Editing a minibinder against a HEPN domain-containing protein

The target is a HEPN domain-containing protein from the DPANN group.

Target sequence: MNKEASNNWELLPATEKNNYIEFHELAYKEDLRHSEKNIIDFPRWSIISGYYAMHDITKLFLAEKFNIKVSSPDIHSKTLDILEQAIIDKKLKEKLLGLLREAKTTYYNVERLKERALPILLRREKQERGKSQYYTQDFNIKTNINAQKSSYFLDEIVKPYILLIWGLLK

Starting binder sequence: MTKKDKKIIKKLEKAVDKFPKDEEERKKLVARIEAVLANAESSEANKKAFKLLAKLNKKLKAQ

This is the structural model for those sequences.
Amino acid sequence: MNKEASNNWELLPATEKNNYIEFHELAYKEDLRHSEKNIIDFPRWSIISGYYAMHDITKLFLAEKFNIKVSSPDIHSKTLDILEQAIIDKKLKEKLLGLLREAKTTYYNVERLKERALPILLRREKQERGKSQYYTQDFNIKTNINAQKSSYFLDEIVKPYILLIWGLLK
Amino acid sequence: MTKKDKKIIKKLEKAVDKFPKDEEERKKLVARIEAVLANAESSEANKKAFKLLAKLNKKLKAQ
């Protein structure tokens, strides 16, 4: 309750704010471009990049409008809680939260299927390994993640979310 | 937290508690709270202003 609210975010210091904003503006654009380029050949990575683009523009929004950054750990679920509290327009809030929750589910399904296809030891070290090409090829063959799914995710979830957040930034 | 911030936040607390019936007045109240958040230089001012947004949201839900 009160402890959880005080632990979900922290003030973005004035000395960090400009760099934080610039970084996340560049990051969401780069993530979005990466997602677009990989729809056909690397649909799993297209989904992952698109999900990151949604979070990067959300971090930009929270920094610009509220001078906050989301506190570790559990950034993704804390972001949902913060948006629910911060956005007053009920229709807009329900749309944004709906898109972000659906994206989170899609992202974790992609991550879950990757873990099922790999030994547990490799799963723990995935962030350090240069074997992502092997993972992607085997994972896509076995998991039925295809260009139709990545295209739907980008066009119906990621881009609409980004447009809505961008409207709040203006 | 500055004396100016304390004054503004206290006025906003009263306005949130009154809970304007008119939707346009509520939008203006939200804009005032957001301005405090955008200009906050202390964690205390930031957290107090954000709690006012959350309280306003809770009151809207109960309506």
């Amino acid at each position: 309750m009160n402890k959880e609210a005080s632990n979900n975010w922290e003030l973005l210091p004035a000395t960090e704010k400009n760099n934080y904003i610039e970084f996340h503006e560049l990051a969401y654009k780069e993530d979005l471009r990466h997602s677009e380029k990989n729809i056909i050949d690397f649909p799993r990575w297209s989904i992952i990049s698109g999900y990151y683009a949604m979070h990067d523009i959300t971090k930009l929004f929270l920094a610009e409008k509220f001078n906050i950054k989301v506190s570790s750990p559990d950034i993704h679920s804390k972001t949902l809680d913060i948006l629910e509290q911060a956005i007053i327009d009920k229709k807009l809030k329900e749309k944004l939260l709906g898109l972000l929750r659906e994206a989170k589910t899609t992202y974790y399904n992609v991550e879950r299927l990757k873990e099922r296809a790999l030994p547990i030891l490799l799963r723990r070290e995935k962030q350090e390994r240069g074997k992502s090409q092997y993972y992607t090829q085997d994972f896509n063959i076995k998991t039925n993640i295809n260009a139709q799914k990545s295209s739907y995710f980008l066009d119906e979830i990621v881009k609409p979310y980004i447009l809505l957040i961008w409207g709040l930034l203006k | 937290m500055t004396k100016k911030d304390k004054k503004i936040i206290k006025k906003l607390e009263k306005a949130v508690d009154k809970f304007p019936k008119d939707e346009e007045e509520r939008k203006k109240l939200v804009a005032r709270i957001e301005a405090v958040l955008a200009n906050a230089e202390s964690s205390e001012a930031n957290k107090k202003a954000f709690k006012l947004l959350a309280k306003l949201n809770k009151k809207l839900k109960a309506q």

Every structure and binding effect described here is computed rather than measured.

Step 1. Binder Asn57 hydrogen bonds to target Lys93 and the backbone of target Glu84, Gln85 and Ile87, and rests against target Ile88. What follows from changing Asn57 to Tyr?

Prediction: The variant comes out far behind the starting design, which remains the current lead. It has no reliable modelled pose. A bulky ring probably cannot reproduce the bonds that a compact amide makes so close to the target backbone.

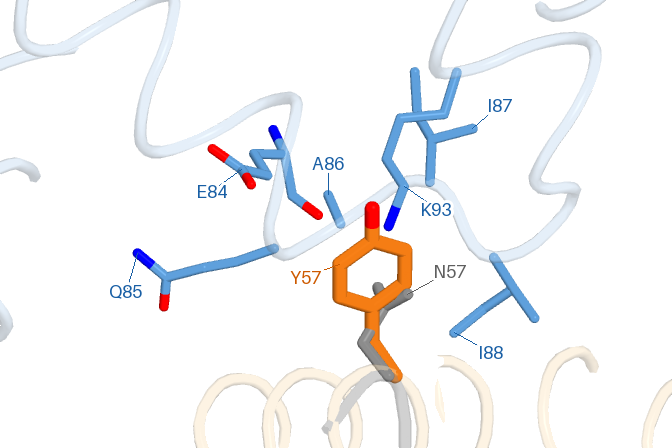
Asn57 to Tyr, overlaid on the earlier pose, with the old side chain gray, the new one orange, and target Glu84 through Ile88 and Lys93 blue. In every panel, a dashed line is a polar contact in that particular model; the discussion ignores those that don't recur across predictions.

Step 2. Binder Phe50, on helix 3, sits among target Trp9, Ile82, Gln85 and Ala86. How does Phe50 to Trp fare?

Prediction: Predicted affinity decreases sharply, and the edit is dropped. The binder cannot be placed with confidence, so the new contacts are unknown. The site may be poorly shaped for a double ring.

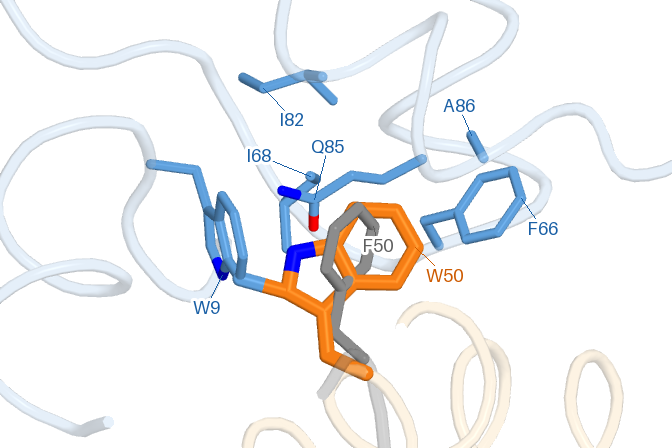
Phe50 to Trp, with target Trp9, Phe66, Ile68, Ile82, Gln85 and Ala86.

Step 3. Binder Ala38, on helix 2, only grazes target Lys17, Lys65 and Asn67. What does Ala38 to Arg do?

Prediction: The edit is expected to help and joins the current lead. Arg38 lies against target Glu64 and Lys65. Its longer reach, perhaps with attraction to the glutamate, seems to outweigh the cost of approaching the lysine's positive charge.

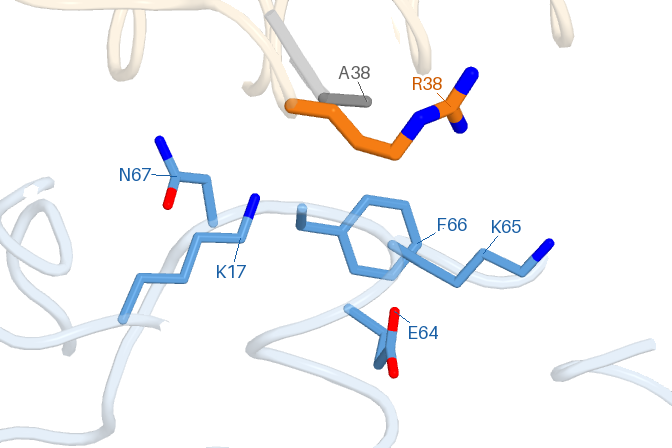
Ala38 to Arg, with target Lys17 and Glu64 through Asn67.

Step 4. Binder Glu34 and Leu53 touch target Phe66, while binder Leu53, Leu56 and the hydrogen-bonding Asn57 touch target Ile88. What is the combined effect of Glu34 to Leu, Leu53 to Arg, Leu56 to Phe and Asn57 to His?

Prediction: The set is computed to be very unfavorable and is discarded. No dependable pose emerges. Putting a charge between two nonpolar target residues and disturbing the bonds at binder position 57 are both plausible causes, but neither is tested alone.

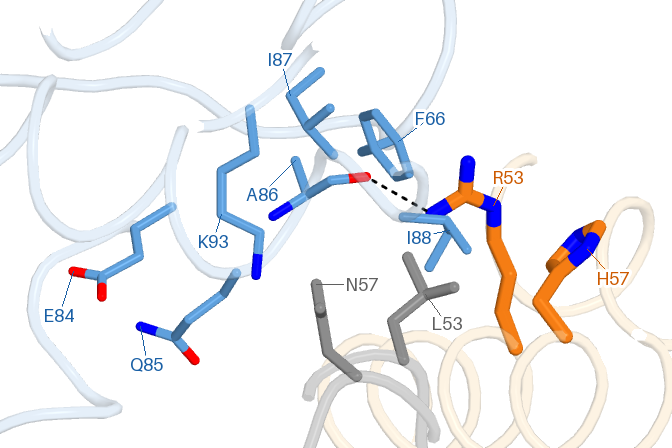
Leu53 to Arg and Asn57 to His, with target Phe66, Glu84 through Ile88, and Lys93.

Step 5. Binder Leu37, on helix 2, contacts target Phe66, and binder Ser43, on helix 3, just brushes target Leu11. How do Leu37 to Met and Ser43 to Gln perform together?

Prediction: Predicted affinity increases, and both edits are carried forward. Met37 still contacts target Phe66, while Gln43 meets target Glu10 and Leu11 and hydrogen bonds to the latter's backbone. The backbone of binder Ala40 loses a bond to target Asn67. Glutamine's reach or methionine's flexibility could be responsible, and their shares cannot be separated.

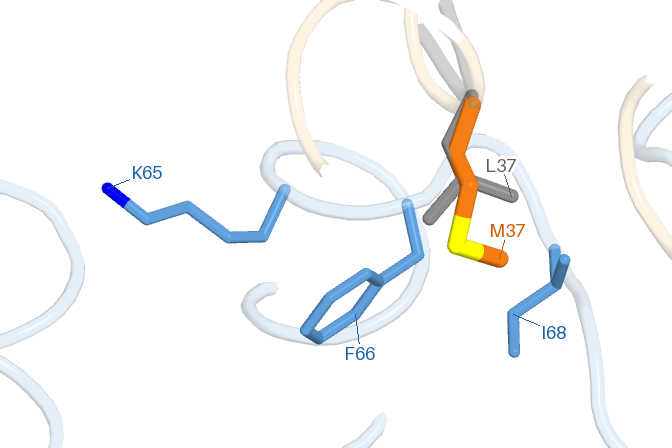
Leu37 to Met, with target Lys65, Phe66 and Ile68.

Step 6. Binder Glu41, in a loop, hardly reaches target Leu11. Binder Lys47 leans on target Trp9 and hydrogen bonds to the backbone of target Ser6 and Trp9. What comes of Glu41 to Thr with Lys47 to Arg?

Prediction: Predicted binding is about the same, so the current lead stays. Thr41 remains peripheral. Arg47 touches target Ser6 and Trp9 without the hydrogen bonds, and binder Gln43 loses its bond to target Leu11 and its contact with target Glu10. These interactions may contribute little.

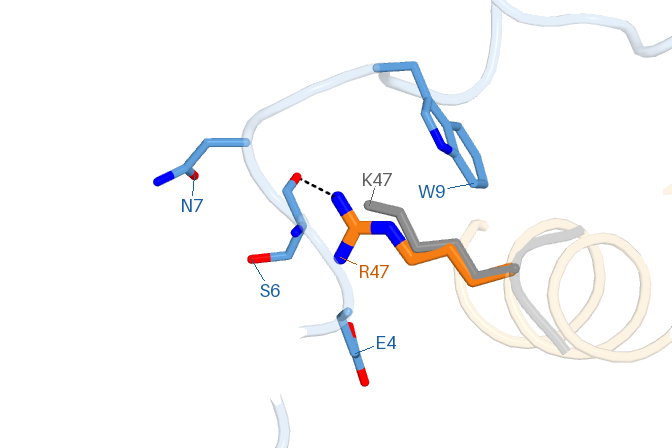
Lys47 to Arg, with target Glu4, Ser6, Asn7 and Trp9.

Step 7. In the current lead, Phe50 still contacts target Trp9, Ile82, Gln85 and Ala86. What does Phe50 to Trp do in this background?

Prediction: The variant is predicted to bind far worse, and Phe50 stays. Trp50 keeps those partners and adds target Phe66 and Ile68. However, binder Gln43 and Lys47 lose their bonds to the backbone of target Leu11 and Trp9, respectively, and Gln43 leaves target Glu10. Similar losses are tolerated in step 6, so an awkward fit of the larger ring is the likelier cause. Touching more residues need not mean fitting better.

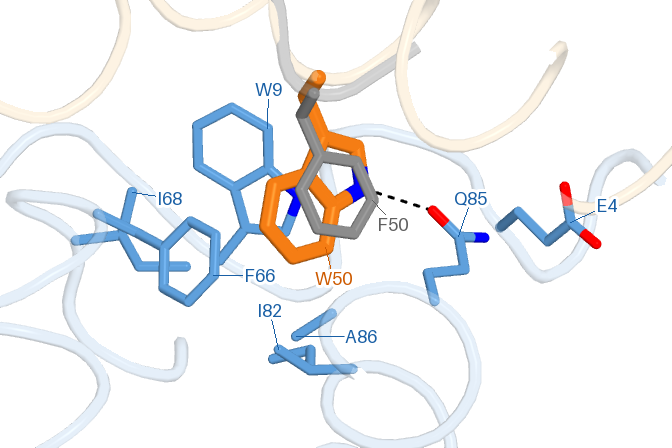
Phe50 to Trp, with target residues including Trp9, Phe66, Ile68 and Ile82.

Step 8. Binder Met37 touches target Phe66, binder Ala40 skims target Leu11 and Asn67, binder Phe50 sits by target Trp9 and Ile82, and binder Leu60 meets target Ile88. What happens with Met37 to Leu, Ala40 to Arg, Phe50 to Gly and Leu60 to Asp?

Prediction: This combination falls far behind in the prediction and is set aside, with no trustworthy pose. Glycine removes the ring and tends to destabilize helices, while aspartate brings charge to a nonpolar contact. Either could contribute.

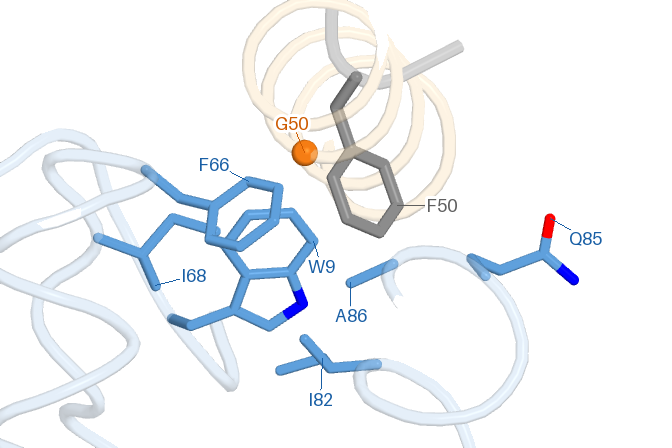
Phe50 to Gly, with target Trp9, Phe66, Ile68, Ile82, Gln85 and Ala86.

Step 9. Binder Arg38 lies against target Glu64 and Lys65, and binder Gln43 against target Glu10 and Leu11. Binder Asn46 hydrogen bonds to target Trp9 and Phe66, and binder Asn57 to target Gln85, Ile87 and Lys93. How do Arg38 to Thr, Gln43 to Met, Asn46 to Phe and Asn57 to Tyr fare?

Prediction: Together they are expected to hurt greatly, and none is kept. The bound arrangement is uncertain. Tyr57 is damaging by itself in step 1 and may be enough to account for this result.

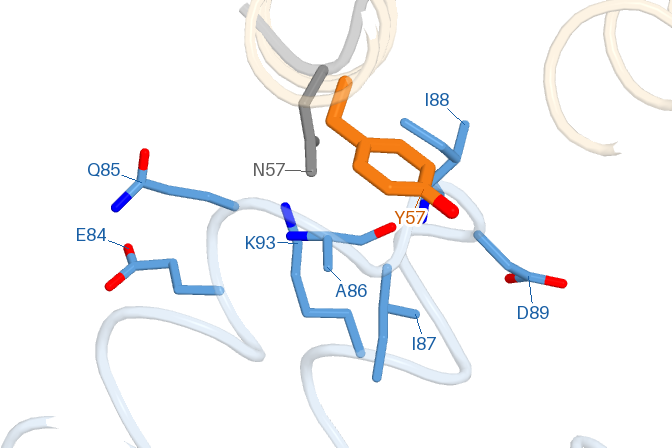
Asn57 to Tyr, overlaid on the earlier pose, with target Glu84 through Asp89 and Lys93.

Step 10. Binder Glu41 has only a glancing contact with target Leu11, while binder Phe50 spans target Trp9, Ile82, Gln85 and Ala86. What results from Glu41 to Ile and Phe50 to Ile?

Prediction: Modelled affinity decreases steeply, leaving the current lead in place. Ile41 stays marginal, and Ile50 reaches only target Trp9 and Ile82. Binder Leu53 gains contact with target Ala86, but binder Gln43 and Lys47 suffer the same losses as in step 7. A shorter, branched side chain probably underfills the ring's site, although the loop edit cannot be ruled out.

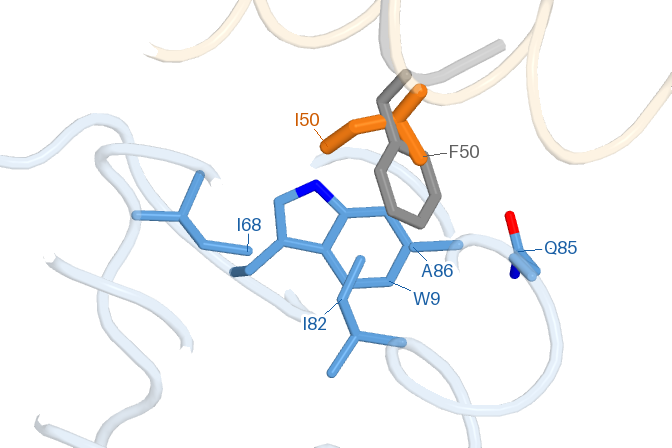
Phe50 to Ile, with target Trp9, Ile68, Ile82, Gln85 and Ala86.

Step 11. Binder Arg38 touches target Glu64 and Lys65, and its backbone bonds to target Asn67. Binder Phe50 has the partners just described. What about Arg38 to Tyr with Phe50 to Ile?

Prediction: The pair is computed to be strongly unfavorable and is not adopted. There is no convincing pose to inspect. Ile50 is the suspect shared with step 10, though removing the arginine may add to the cost.

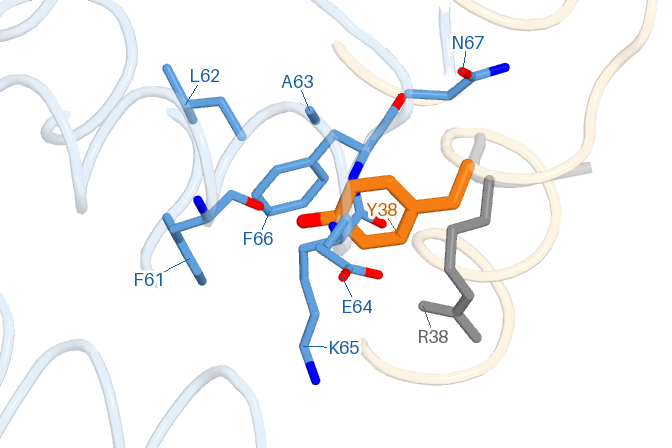
Arg38 to Tyr, overlaid on the earlier pose, with target Phe61 through Asn67.

Step 12. Binder Lys4, on helix 1, makes no lasting target contact, and binder Val30 and Leu60 both touch target Ile88. Binder Asn46 touches target Leu11 and hydrogen bonds to target Trp9 and the backbone of target Phe66. What is the effect of Lys4 to Glu, Val30 to Ala, Asn46 to Leu and Leu60 to Ile?

Prediction: The variant comes out ahead in the prediction and becomes the current lead. Glu4 stays out of the interface, Ala30 and Ile60 still touch target Ile88, and Leu46 nestles against target Trp9, Leu11 and Ile68. Binder Ala40 regains its bond to target Asn67, and binder Leu53 reaches target Ala86. Binder Lys47 loses its hydrogen bonds, and binder Gln43 stops packing against target Leu11. Leucine plausibly suits its nonpolar neighbors better than an amide does, but the credit belongs to the set.

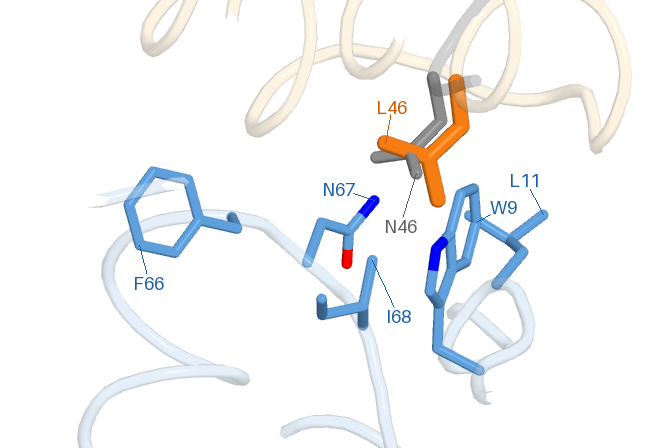
Asn46 to Leu, with target Trp9, Leu11 and Phe66 through Ile68.

Step 13. Binder Ser42, in the loop, lightly brushes target Leu11. Binder Asn57 touches target Ile88 and bonds to target Lys93 and the backbone of target Gln85 and Ile87. How do Ser42 to Thr and Asn57 to Ser compare?

Prediction: This design is predicted to bind worse, and neither edit is retained. Thr42 remains at the fringe, while Ser57 keeps only the bond to target Lys93. Serine is polar but appears too short to replace asparagine's bonds to the target backbone.

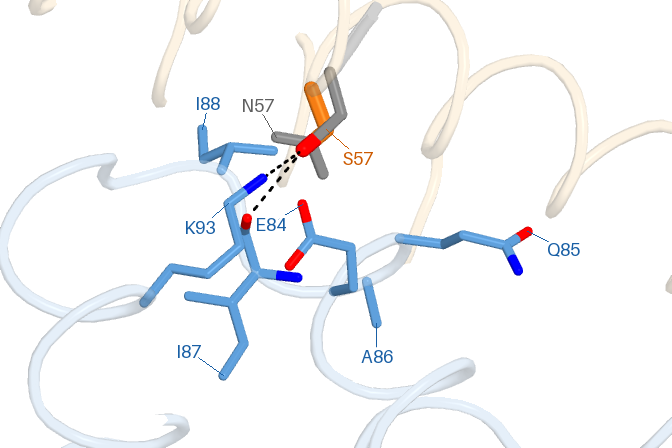
Asn57 to Ser, with target Glu84 through Ile88 and Lys93.

Step 14. Binder Ala54, on helix 3, rests against target Gln85. What does Ala54 to Met change?

Prediction: Predicted affinity decreases, so alanine stays. Met54 touches the same glutamine and finds no new partner, while binder Leu46 loses contact with target Ile68. The extra bulk may nudge the helix out of position.

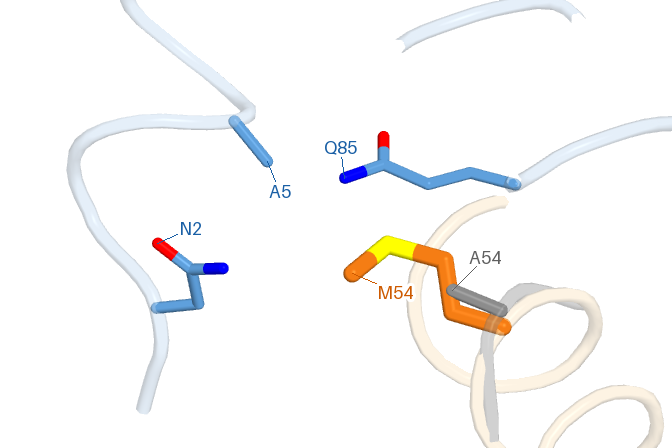
Ala54 to Met, with target Asn2, Ala5 and Gln85.

Step 15. Binder Glu34 and Ile60 touch target Phe66 and Ile88, respectively, and binder Arg38 and Gln43 bond to the backbone of target Lys65 and Leu11. What follows from Glu34 to Arg, Arg38 to Tyr, Gln43 to Phe and Ile60 to Val?

Prediction: Binding is expected to be much worse, and the current lead stands. Without a credible pose, contacts cannot explain the result. Replacing flexible hydrogen-bonding side chains with rigid rings is one possible cause.

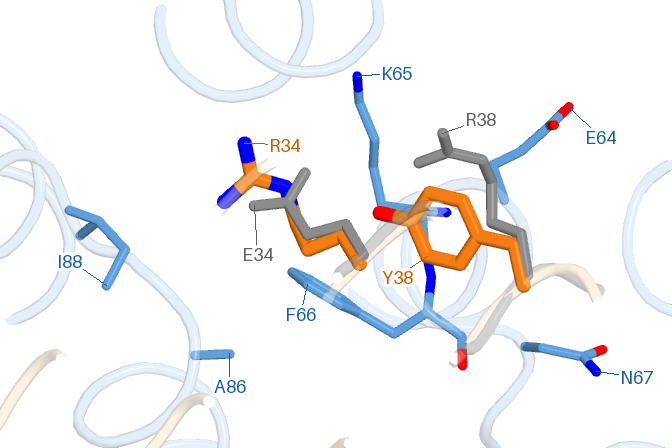
Arg38 to Tyr and Glu34 to Arg, overlaid on the earlier pose, with target Glu64 through Asn67, Ala86 and Ile88.

Step 16. Binder Lys47 now simply leans on target Trp9. What does Lys47 to Arg do alone?

Prediction: The designs come out roughly level in the prediction, and lysine stays. Arg47 also leans on target Trp9, while target Ile68 trades its contact with binder Leu46 for binder Met37 and Phe50. Either long, basic side chain seems adequate.

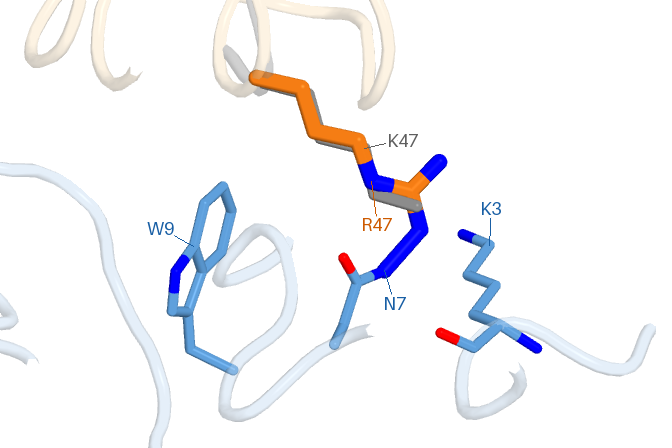
Lys47 to Arg, with target Lys3, Asn7 and Trp9.

The best design overall comes from step 12 and is predicted to bind far better than the start, with a confidently modelled interface. It carries Lys4 to Glu, Val30 to Ala, Leu37 to Met, Ala38 to Arg, Ser43 to Gln, Asn46 to Leu and Leu60 to Ile.

Final binder sequence: MTKEDKKIIKKLEKAVDKFPKDEEERKKLAARIEAVMRNAESQEALKKAFKLLAKLNKKIKAQ

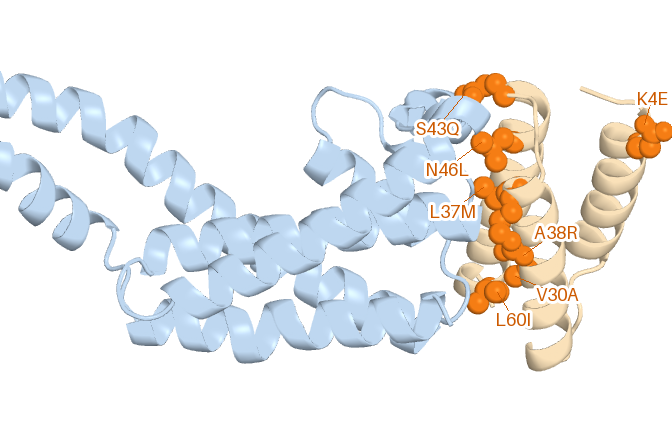
The final complex, with the target pale blue, the binder pale orange and side chains that differ from the start as orange spheres.

The predictions favor a binder whose helix 3 presents Phe50 to target Trp9, Ile82, Gln85 and Ala86, and the amide of Asn57 to target Lys93 and the backbone around target Ile87. Around these they favor nonpolar packing: binder Leu46 by target Trp9, Leu11 and Ile68, binder Met37 and Leu53 on target Phe66, and binder Ala30, Leu53, Leu56 and Ile60 around target Ile88. They also favor a long arginine at binder position 38 and a small alanine at 54, while 47 accepts lysine or arginine. Binder Ala30, Met37, Gln43, Leu46 and Ile60 have support only within groups of edits.

The predictions argue against Trp at binder position 50, Tyr at 57 and Met at 54, each tested alone. From combined edits, and so less directly, they also discourage shrinking binder Phe50 or Asn57 and placing charges against target Ile88.